Designing a minibinder against an ABC transporter ATP-binding protein

This site on an ABC transporter ATP-binding protein mixes oily side chains with charges of both signs, spread over helices and loops. A binder has to cover the nonpolar patches without stranding nearby polar groups away from water. All structures and binding changes described here are a model's predictions, not measurements.

The target sequence is MSREILKVENLSMRFGGLLAVNGVALTVKEKQVVALIGPNGAGKTTVFNCLTGFYKPSGGSILLDGQPIQGLAGHEIARKGVVRTFQNVRLFKDMTAVENLLIAQHRHLNTNFFAGLFKTPAFRKSEREAMEYAAYWLDKVNLTEFANRPAGTLAYGQQRRLEIARCMMTRPRILMLDEPAAGLNPKETEDLKALISVLREENNATVLLIEHDMKLVMSISDHIVVINQGTPLANGTPEQIRDNPEVIKAYLGEA

The starting design, a helical minibinder of 92 residues, is DIVEEYLEYMSSLSTAHKMIYKILMVYSKMDVRPDEKSLEKIKKLLEKGDKDKALKLVKKVIESADGYRENDKELVDEYIELLKKLAEELSK

The two are predicted to dock like this:
Amino acid sequence: MSREILKVENLSMRFGGLLAVNGVALTVKEKQVVALIGPNGAGKTTVFNCLTGFYKPSGGSILLDGQPIQGLAGHEIARKGVVRTFQNVRLFKDMTAVENLLIAQHRHLNTNFFAGLFKTPAFRKSEREAMEYAAYWLDKVNLTEFANRPAGTLAYGQQRRLEIARCMMTRPRILMLDEPAAGLNPKETEDLKALISVLREENNATVLLIEHDMKLVMSISDHIVVINQGTPLANGTPEQIRDNPEVIKAYLGEA
Amino acid sequence: DIVEEYLEYMSSLSTAHKMIYKILMVYSKMDVRPDEKSLEKIKKLLEKGDKDKALKLVKKVIESADGYRENDKELVDEYIELLKKLAEELSK
Repeated sequence: MSREILKVENLSMRFGGLLAVNGVALTVKEKQVVALIGPNGAGKTTVFNCLTGFYKPSGGSILLDGQPIQGLAGHEIARKGVVRTFQNVRLFKDMTAVENLLIAQHRHLNTNFFAGLFKTPAFRKSEREAMEYAAYWLDKVNLTEFANRPAGTLAYGQQRRLEIARCMMTRPRILMLDEPAAGLNPKETEDLKALISVLREENNATVLLIEHDMKLVMSISDHIVVINQGTPLANGTPEQIRDNPEVIKAYLGEA
Repeated sequence: DIVEEYLEYMSSLSTAHKMIYKILMVYSKMDVRPDEKSLEKIKKLLEKGDKDKALKLVKKVIESADGYRENDKELVDEYIELLKKLAEELSK
């Protein structure tokens, strides 16, 4: 049940003379919410970029279900089920909320929705199933009444939740969230926290997220990995991290 | 309900309009995505039936995509191939 989905060991990333990530390790188990945190500039985004194929790591290993993925192209890693959001929402702003979800549903779009005979009962059944799945996710993110609204007209927090739904349409092995609370007001942050809880509890999601806000992370994470200046600082349960004096010092130095 | 509304909408689309959704599907998998606004505009032009303006913009997107082909060669090659097929359809 607590299968290791993602295992990262001795991850390093060098940009010329700068070793931006050095010796970072983390493990994400099935149905676990793991947070990677640290002060600004600690290397969090660089780690995410290595895990998702935006960067080829300078060293270390990244195992997905025991198979190496370090250095694979981003689309290959995504096809294996490592799907991420970005700090900036990546939606087709002029397309509707429901259209953004349908485009993400690769399997249905390739074979049944746009490619074949639109008149057959088998095609219509498959098209309906694709739309029902999109409707399910609209409901999960509380956007059903906005289904036909252009995504760009939604409030930013709604766009964030829509982007998460878009990722879930691919049925990911692991969902990676890049500072999902950034730019959200307190109400929107609470809505996001509730959504992440629902994903874990009702959809059996496995989640790796990066955040700066320790308060948010403490409320939603099963395990926390802290890095500072590109290197490991601590890891443990939220309770263990909250009381860790070295973590407190690292964030105080940021002020 | 939104399921039935959308199914009816999709059944009414022209061949060219259905092709843009397949193009968007491939495009959404690319790491470098510079044509987002252009593709959205092409879709809107096809909805209005403006094949001439849509064709002109499709050709511009094809030309631009040559400039970033090496970023995701296999996906960008598929994307360009689909755009060329759309251009052929619009030229009928």

Each variant is made from the working design, the best so far, and compared with it. Mutations always belong to the binder, and because they come in groups, their individual effects can only be inferred.

Y21V/E40F underperforms the starting design in silico. Binder Tyr21 originally packs against and hydrogen-bonds to the target's Glu99, while binder Glu40 lies on target Phe92 and bonds to the backbone of Lys93 and Asp94. Neither new side chain can form hydrogen bonds, which may be the cost, but the model cannot place this variant reliably.

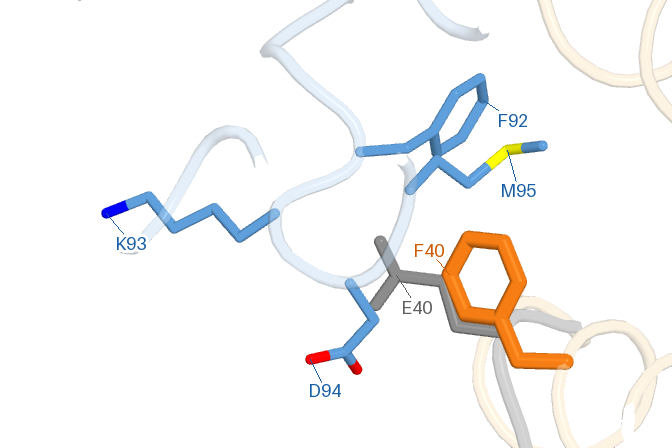
E40F beside target Phe92, Lys93, Asp94 and Met95, with the old side chain in gray, the new one in orange and the target's residues in blue. Each close-up shows one of several predicted models, with close polar atoms joined by dashes; only those that persist from model to model count as bonds in the text.

Y6D/E36M/L75S is predicted to be damaging. Binder Tyr6 normally covers the target's Val98, Glu99, Leu102 and Met131, and aspartate would bring a short, charged group to a largely oily patch that already holds an acid. The other mutations alter the binder's contacts with target Phe92 and His75, respectively. With no trustworthy pose, the explanation stays tentative.

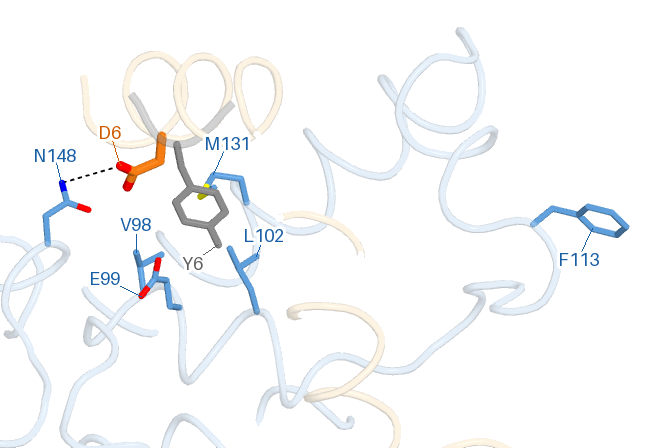
Y6D with target Val98, Glu99, Leu102 and Met131.

L7V/Y21I is predicted to be tolerated, with no real gain, so the starting design stays. Binder Leu7 rests on the target's Glu127 and Arg128, whereas valine only grazes Arg128 and Met131. Isoleucine at 21 gives up the hydrogen bond to target Glu99, but binder His17 now supplies one. The tyrosine's bond therefore appears replaceable.

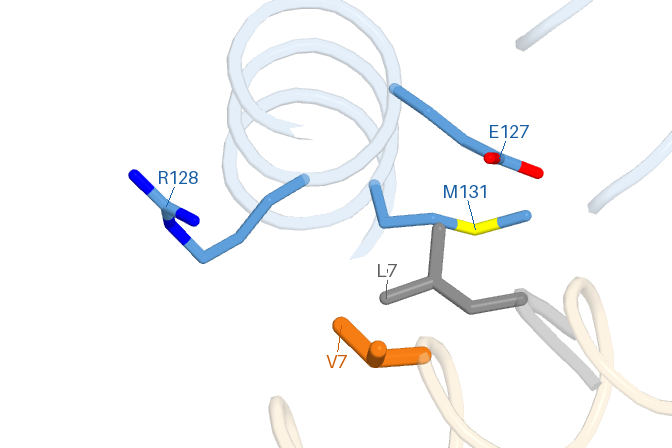
L7V with target Glu127, Arg128 and Met131.

L7R/M10W is less likely to bind, by the model. Arginine puts a positive charge where the leucine meets the target's Arg128, and tryptophan adds bulk where binder Met10 touches target Phe113. Repulsion and crowding are both plausible, though the complex is too uncertain to show either.

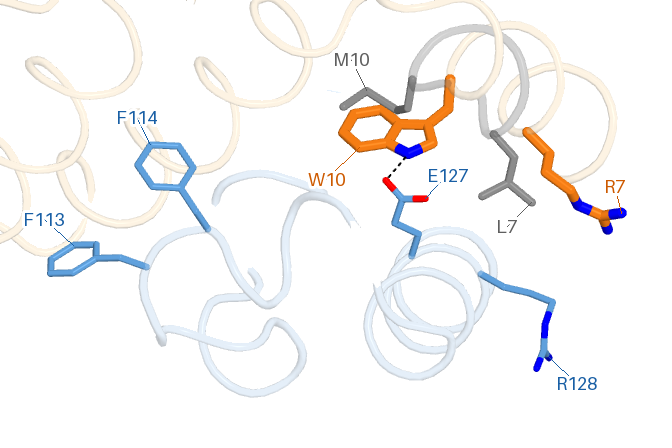
M10W and L7R with target Phe113, Phe114, Glu127 and Arg128.

K29R/E36Q outperforms the starting design in silico and becomes the working design. Binder Lys29 only brushes the target's His75, while arginine packs against and hydrogen-bonds to His106, despite the like charge of target Arg79 nearby. Binder Gln36 keeps the glutamate's contact with target Phe92 and adds a hydrogen bond to the backbone of Leu91. An amide can donate to a backbone carbonyl, as a carboxylate cannot, which may explain the new bond.

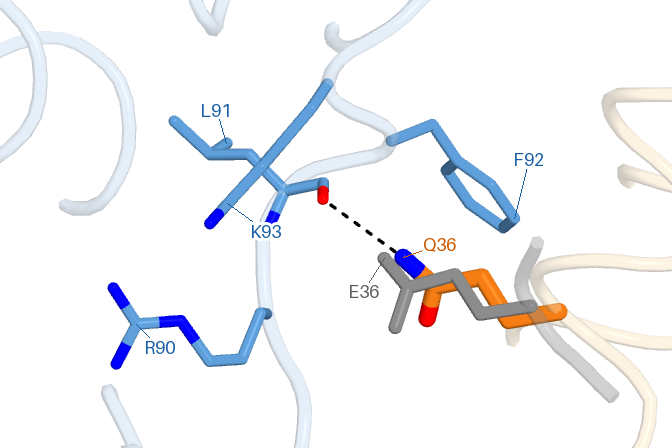
E36Q with target Arg90, Leu91, Phe92 and Lys93.

I2Y/K43I is predicted to diminish binding sharply. Binder Ile2 sits against the target's Met131 and Ala147, where a tyrosine ring may be too large. Binder Lys43 lays its chain along target Met95 and pairs its charge with Glu99, a salt bridge that isoleucine cannot make. No dependable pose emerges to separate these possibilities.

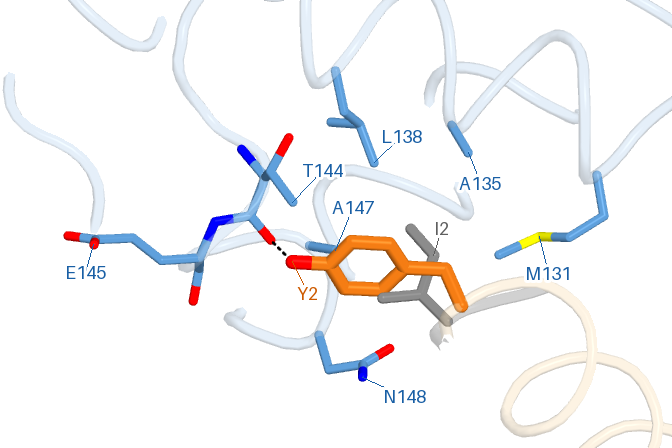
I2Y with target Met131, Ala135, Leu138 and Ala147.

T15Y/R33D underperforms in silico. Binder Thr15 has no stable partner here, and tyrosine only skims the target's Phe114. At binder position 33, aspartate trades packing on target Val89 for a salt bridge with Arg90, while binder Asp31 loses its hold on target Gly74 and His75. The new ion pair may not repay the disturbance to this binder loop.

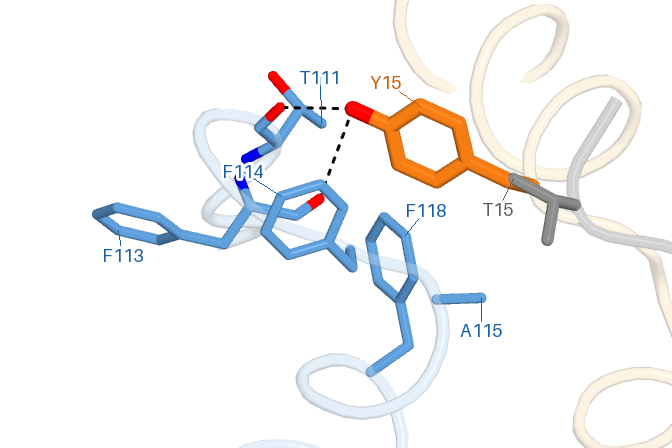
T15Y with target Phe113, Phe114 and Phe118.

M25H/E40K is far less likely to bind, by the model. Binder Met25 lies across the target's Ile103, His106 and Leu109. Histidine keeps the latter two contacts and bonds to the Ile103 backbone. Lysine at 40 turns an apparent repulsion with target Asp94 into a salt bridge, but loses the glutamate's backbone hydrogen bonds and its packing on Phe92. The binder shifts, and its Arg29 stops packing on target His106. Those backbone bonds may matter more than matching charges.

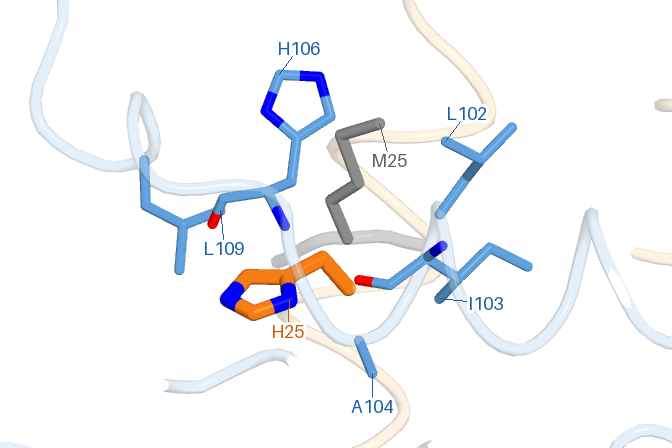
M25H with target Ile103, His106 and Leu109.

I2P/L7Q/Y9N is predicted to be severely damaging. Proline at 2 and glutamine at 7 keep only glancing contact where their predecessors pack on the target's Met131, Ala147, Glu127 and Arg128. Asparagine at 9 loses the tyrosine's faint touch on target Glu99. Binder Val3 also leaves target Glu132, and binder Glu4 loses its salt bridge to Arg128, suggesting that the first helix loosens as a whole.

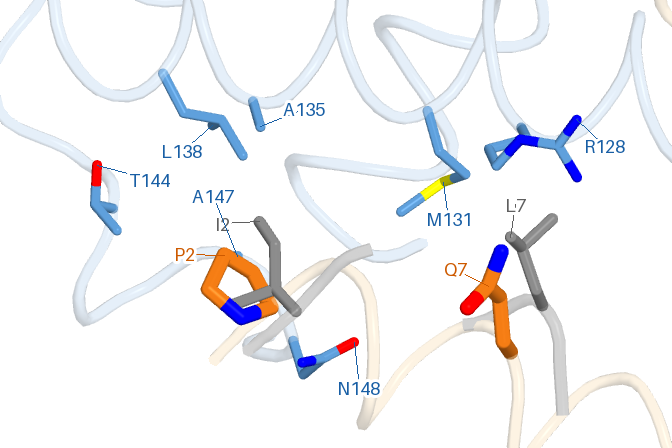
I2P and L7Q with target Arg128, Met131, Thr144, Ala147 and Asn148.

Y21L/K22Y/S28N is predicted to boost binding, and all three mutations are carried forward. Leucine at 21 lets go of the target's Glu99 and only lightly touches Ile103. Binder Lys22 hardly reaches the target, but tyrosine settles among Arg107, Leu109, Phe114, Phe118 and Phe123, a mostly nonpolar cluster suited to a ring. At binder position 28, serine's bond to the target's Ile103 backbone gives way to asparagine packing on Val89 and Ile103 and hydrogen-bonding to Arg166. Either Tyr22 or Asn28 could drive the gain.

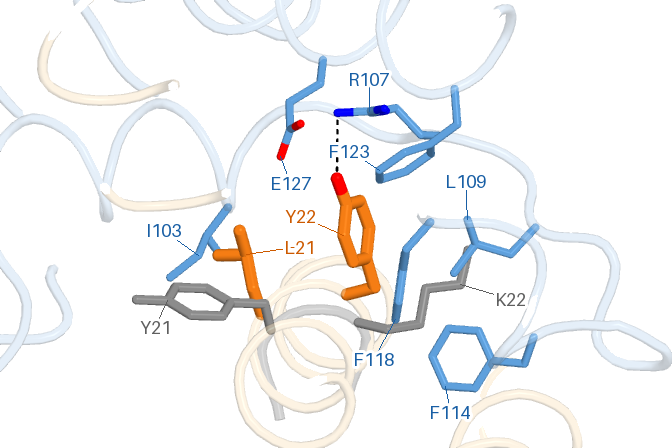
K22Y and Y21L with target Ile103, Arg107, Leu109, Phe114, Phe118 and Phe123.

M19F/L75A is less likely to bind than this new working design, by the model. Flexible binder Met19 touches the target's Phe114 and Phe118, while the rigid phenylalanine meets only Phe118. Alanine at 75 loses the leucine's contact with target His75, as does binder Asp72. Thinner packing in both places probably accounts for the decline.

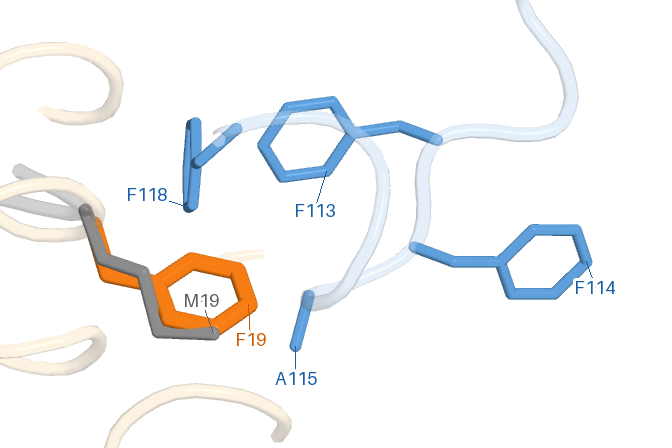
M19F with target Phe114 and Phe118.

L7E/T15Y/L82A is predicted to diminish binding. Glutamate at 7 replaces the leucine's packing with a salt bridge to the target's Arg128, but binder Glu4 loses its own, so the arginine merely changes partners. Tyrosine at 15 touches target Phe118, as threonine already does in the working design. Alanine at 82 keeps target Phe114 but no longer reaches Thr111. New hydrogen bonds from binder Glu5 and Tyr9 apparently fail to offset the lost packing.

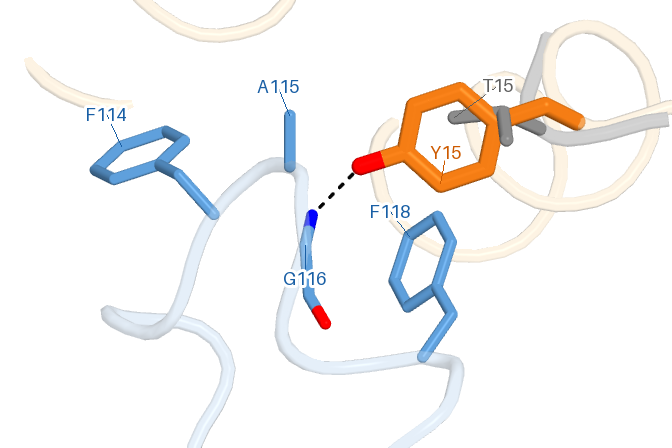
T15Y with target Phe114, Ala115 and Phe118.

I2L/P34G is predicted to be advantageous and becomes the working design. Leucine at 2 meets the same target residues as isoleucine, Met131 and Ala147, and neither proline nor glycine at 34 has a lasting contact, so direct contacts do not explain the gain. Nearby, binder Asp31 moves from target Gly74 to hydrogen-bond with the Asn88 backbone, and binder Tyr27 moves from target Phe92 to Val89. Glycine may give the binder's loop the freedom to settle differently.

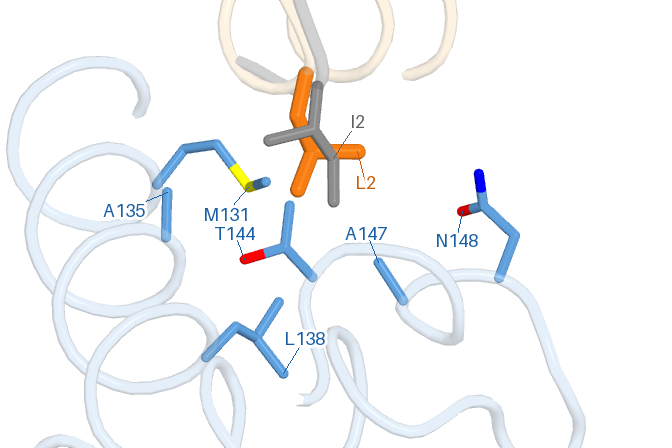
I2L with target Met131, Ala135 and Ala147.

Y27P/R29M/Q36E underperforms by a wide margin in silico. Proline, which tends to break helices, meets the target's Arg107 instead of the tyrosine's Val89. Methionine at 29 abandons target His106. Glutamate at 36 still touches target Phe92 but loses the glutamine's bonds to the Arg90 and Leu91 backbone. The pose shifts and binder Asn28 releases target Arg166, consistent with several anchors failing together.

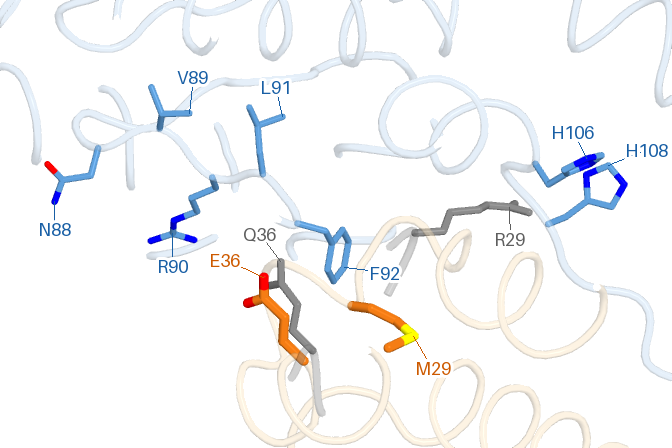
Q36E and R29M with target Arg90, Leu91, Phe92 and His106.

R29K/L75E is predicted to be damaging. Lysine at 29 keeps the arginine's packing on the target's His106, and glutamate at 75 turns a marginal contact with target Arg79 into a salt bridge. Locally this looks favorable, yet binder Asp31 loses its bonds to target Asn88, and binder Tyr27 slips from target Val89 back to Phe92. Undoing that loop arrangement may outweigh the added ion pair.

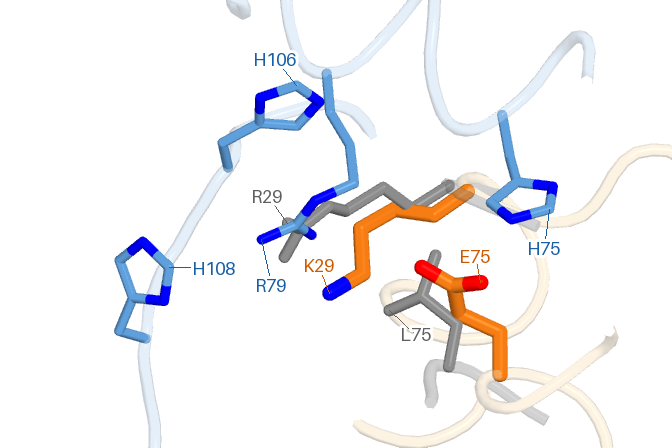
R29K and L75E with target His75, Arg79 and His106.

The best design overall carries I2L/Y21L/K22Y/S28N/K29R/P34G/E36Q. It is predicted to bind far better than the starting design, and the model is confident of its interface.

Its sequence is DLVEEYLEYMSSLSTAHKMILYILMVYNRMDVRGDQKSLEKIKKLLEKGDKDKALKLVKKVIESADGYRENDKELVDEYIELLKKLAEELSK

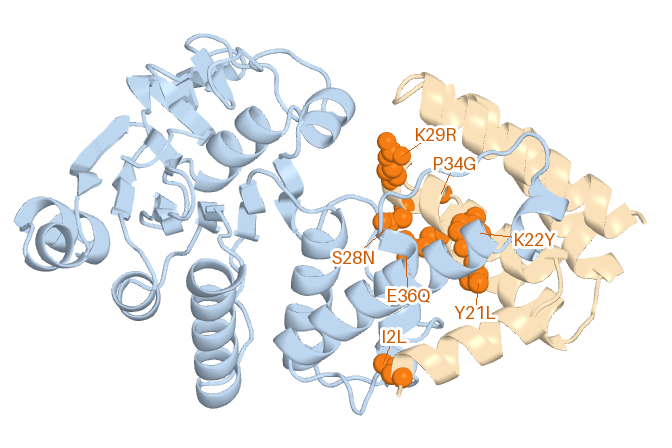
The whole final complex, with the target in pale blue, the binder in pale orange and the side chains that differ from the start as orange spheres.

The predictions favor a binder that covers the target's nonpolar patches with side chains of fitting size. On the first helix, Leu2, Val3 and Tyr6 surround target Met131, while a nonpolar residue at 7 and the acid at 4 engage Arg128. On the second, Met19 lies on target Phe114 and Phe118, Tyr22 retains its contact with Leu109, and Leu24 and Met25 cover Ile103. Binder position 21 can do without its tyrosine.

Among polar contacts, the model favors hydrogen bonds to the target's loop backbone: binder Asp31 to Asn88, Gln36 to Arg90 and Leu91, and Glu40 to Lys93 and Asp94. Binder Asn28 reaches target Arg166, Arg29 rests on His106, and Lys43 pairs with Glu99. Glycine at 34 may help the binder's loop fit.

With the caution that no mutation is tested alone, the predictions argue against a ring at 2 or 15, a charge at 6 or 7, proline at 2 or 27, and a small or charged replacement for Leu75. They also argue against trading packing or backbone hydrogen bonds for a salt bridge, since new ion pairs with the target's Arg79, Arg90, Asp94 and Arg128 all appear in variants that are predicted to bind less well.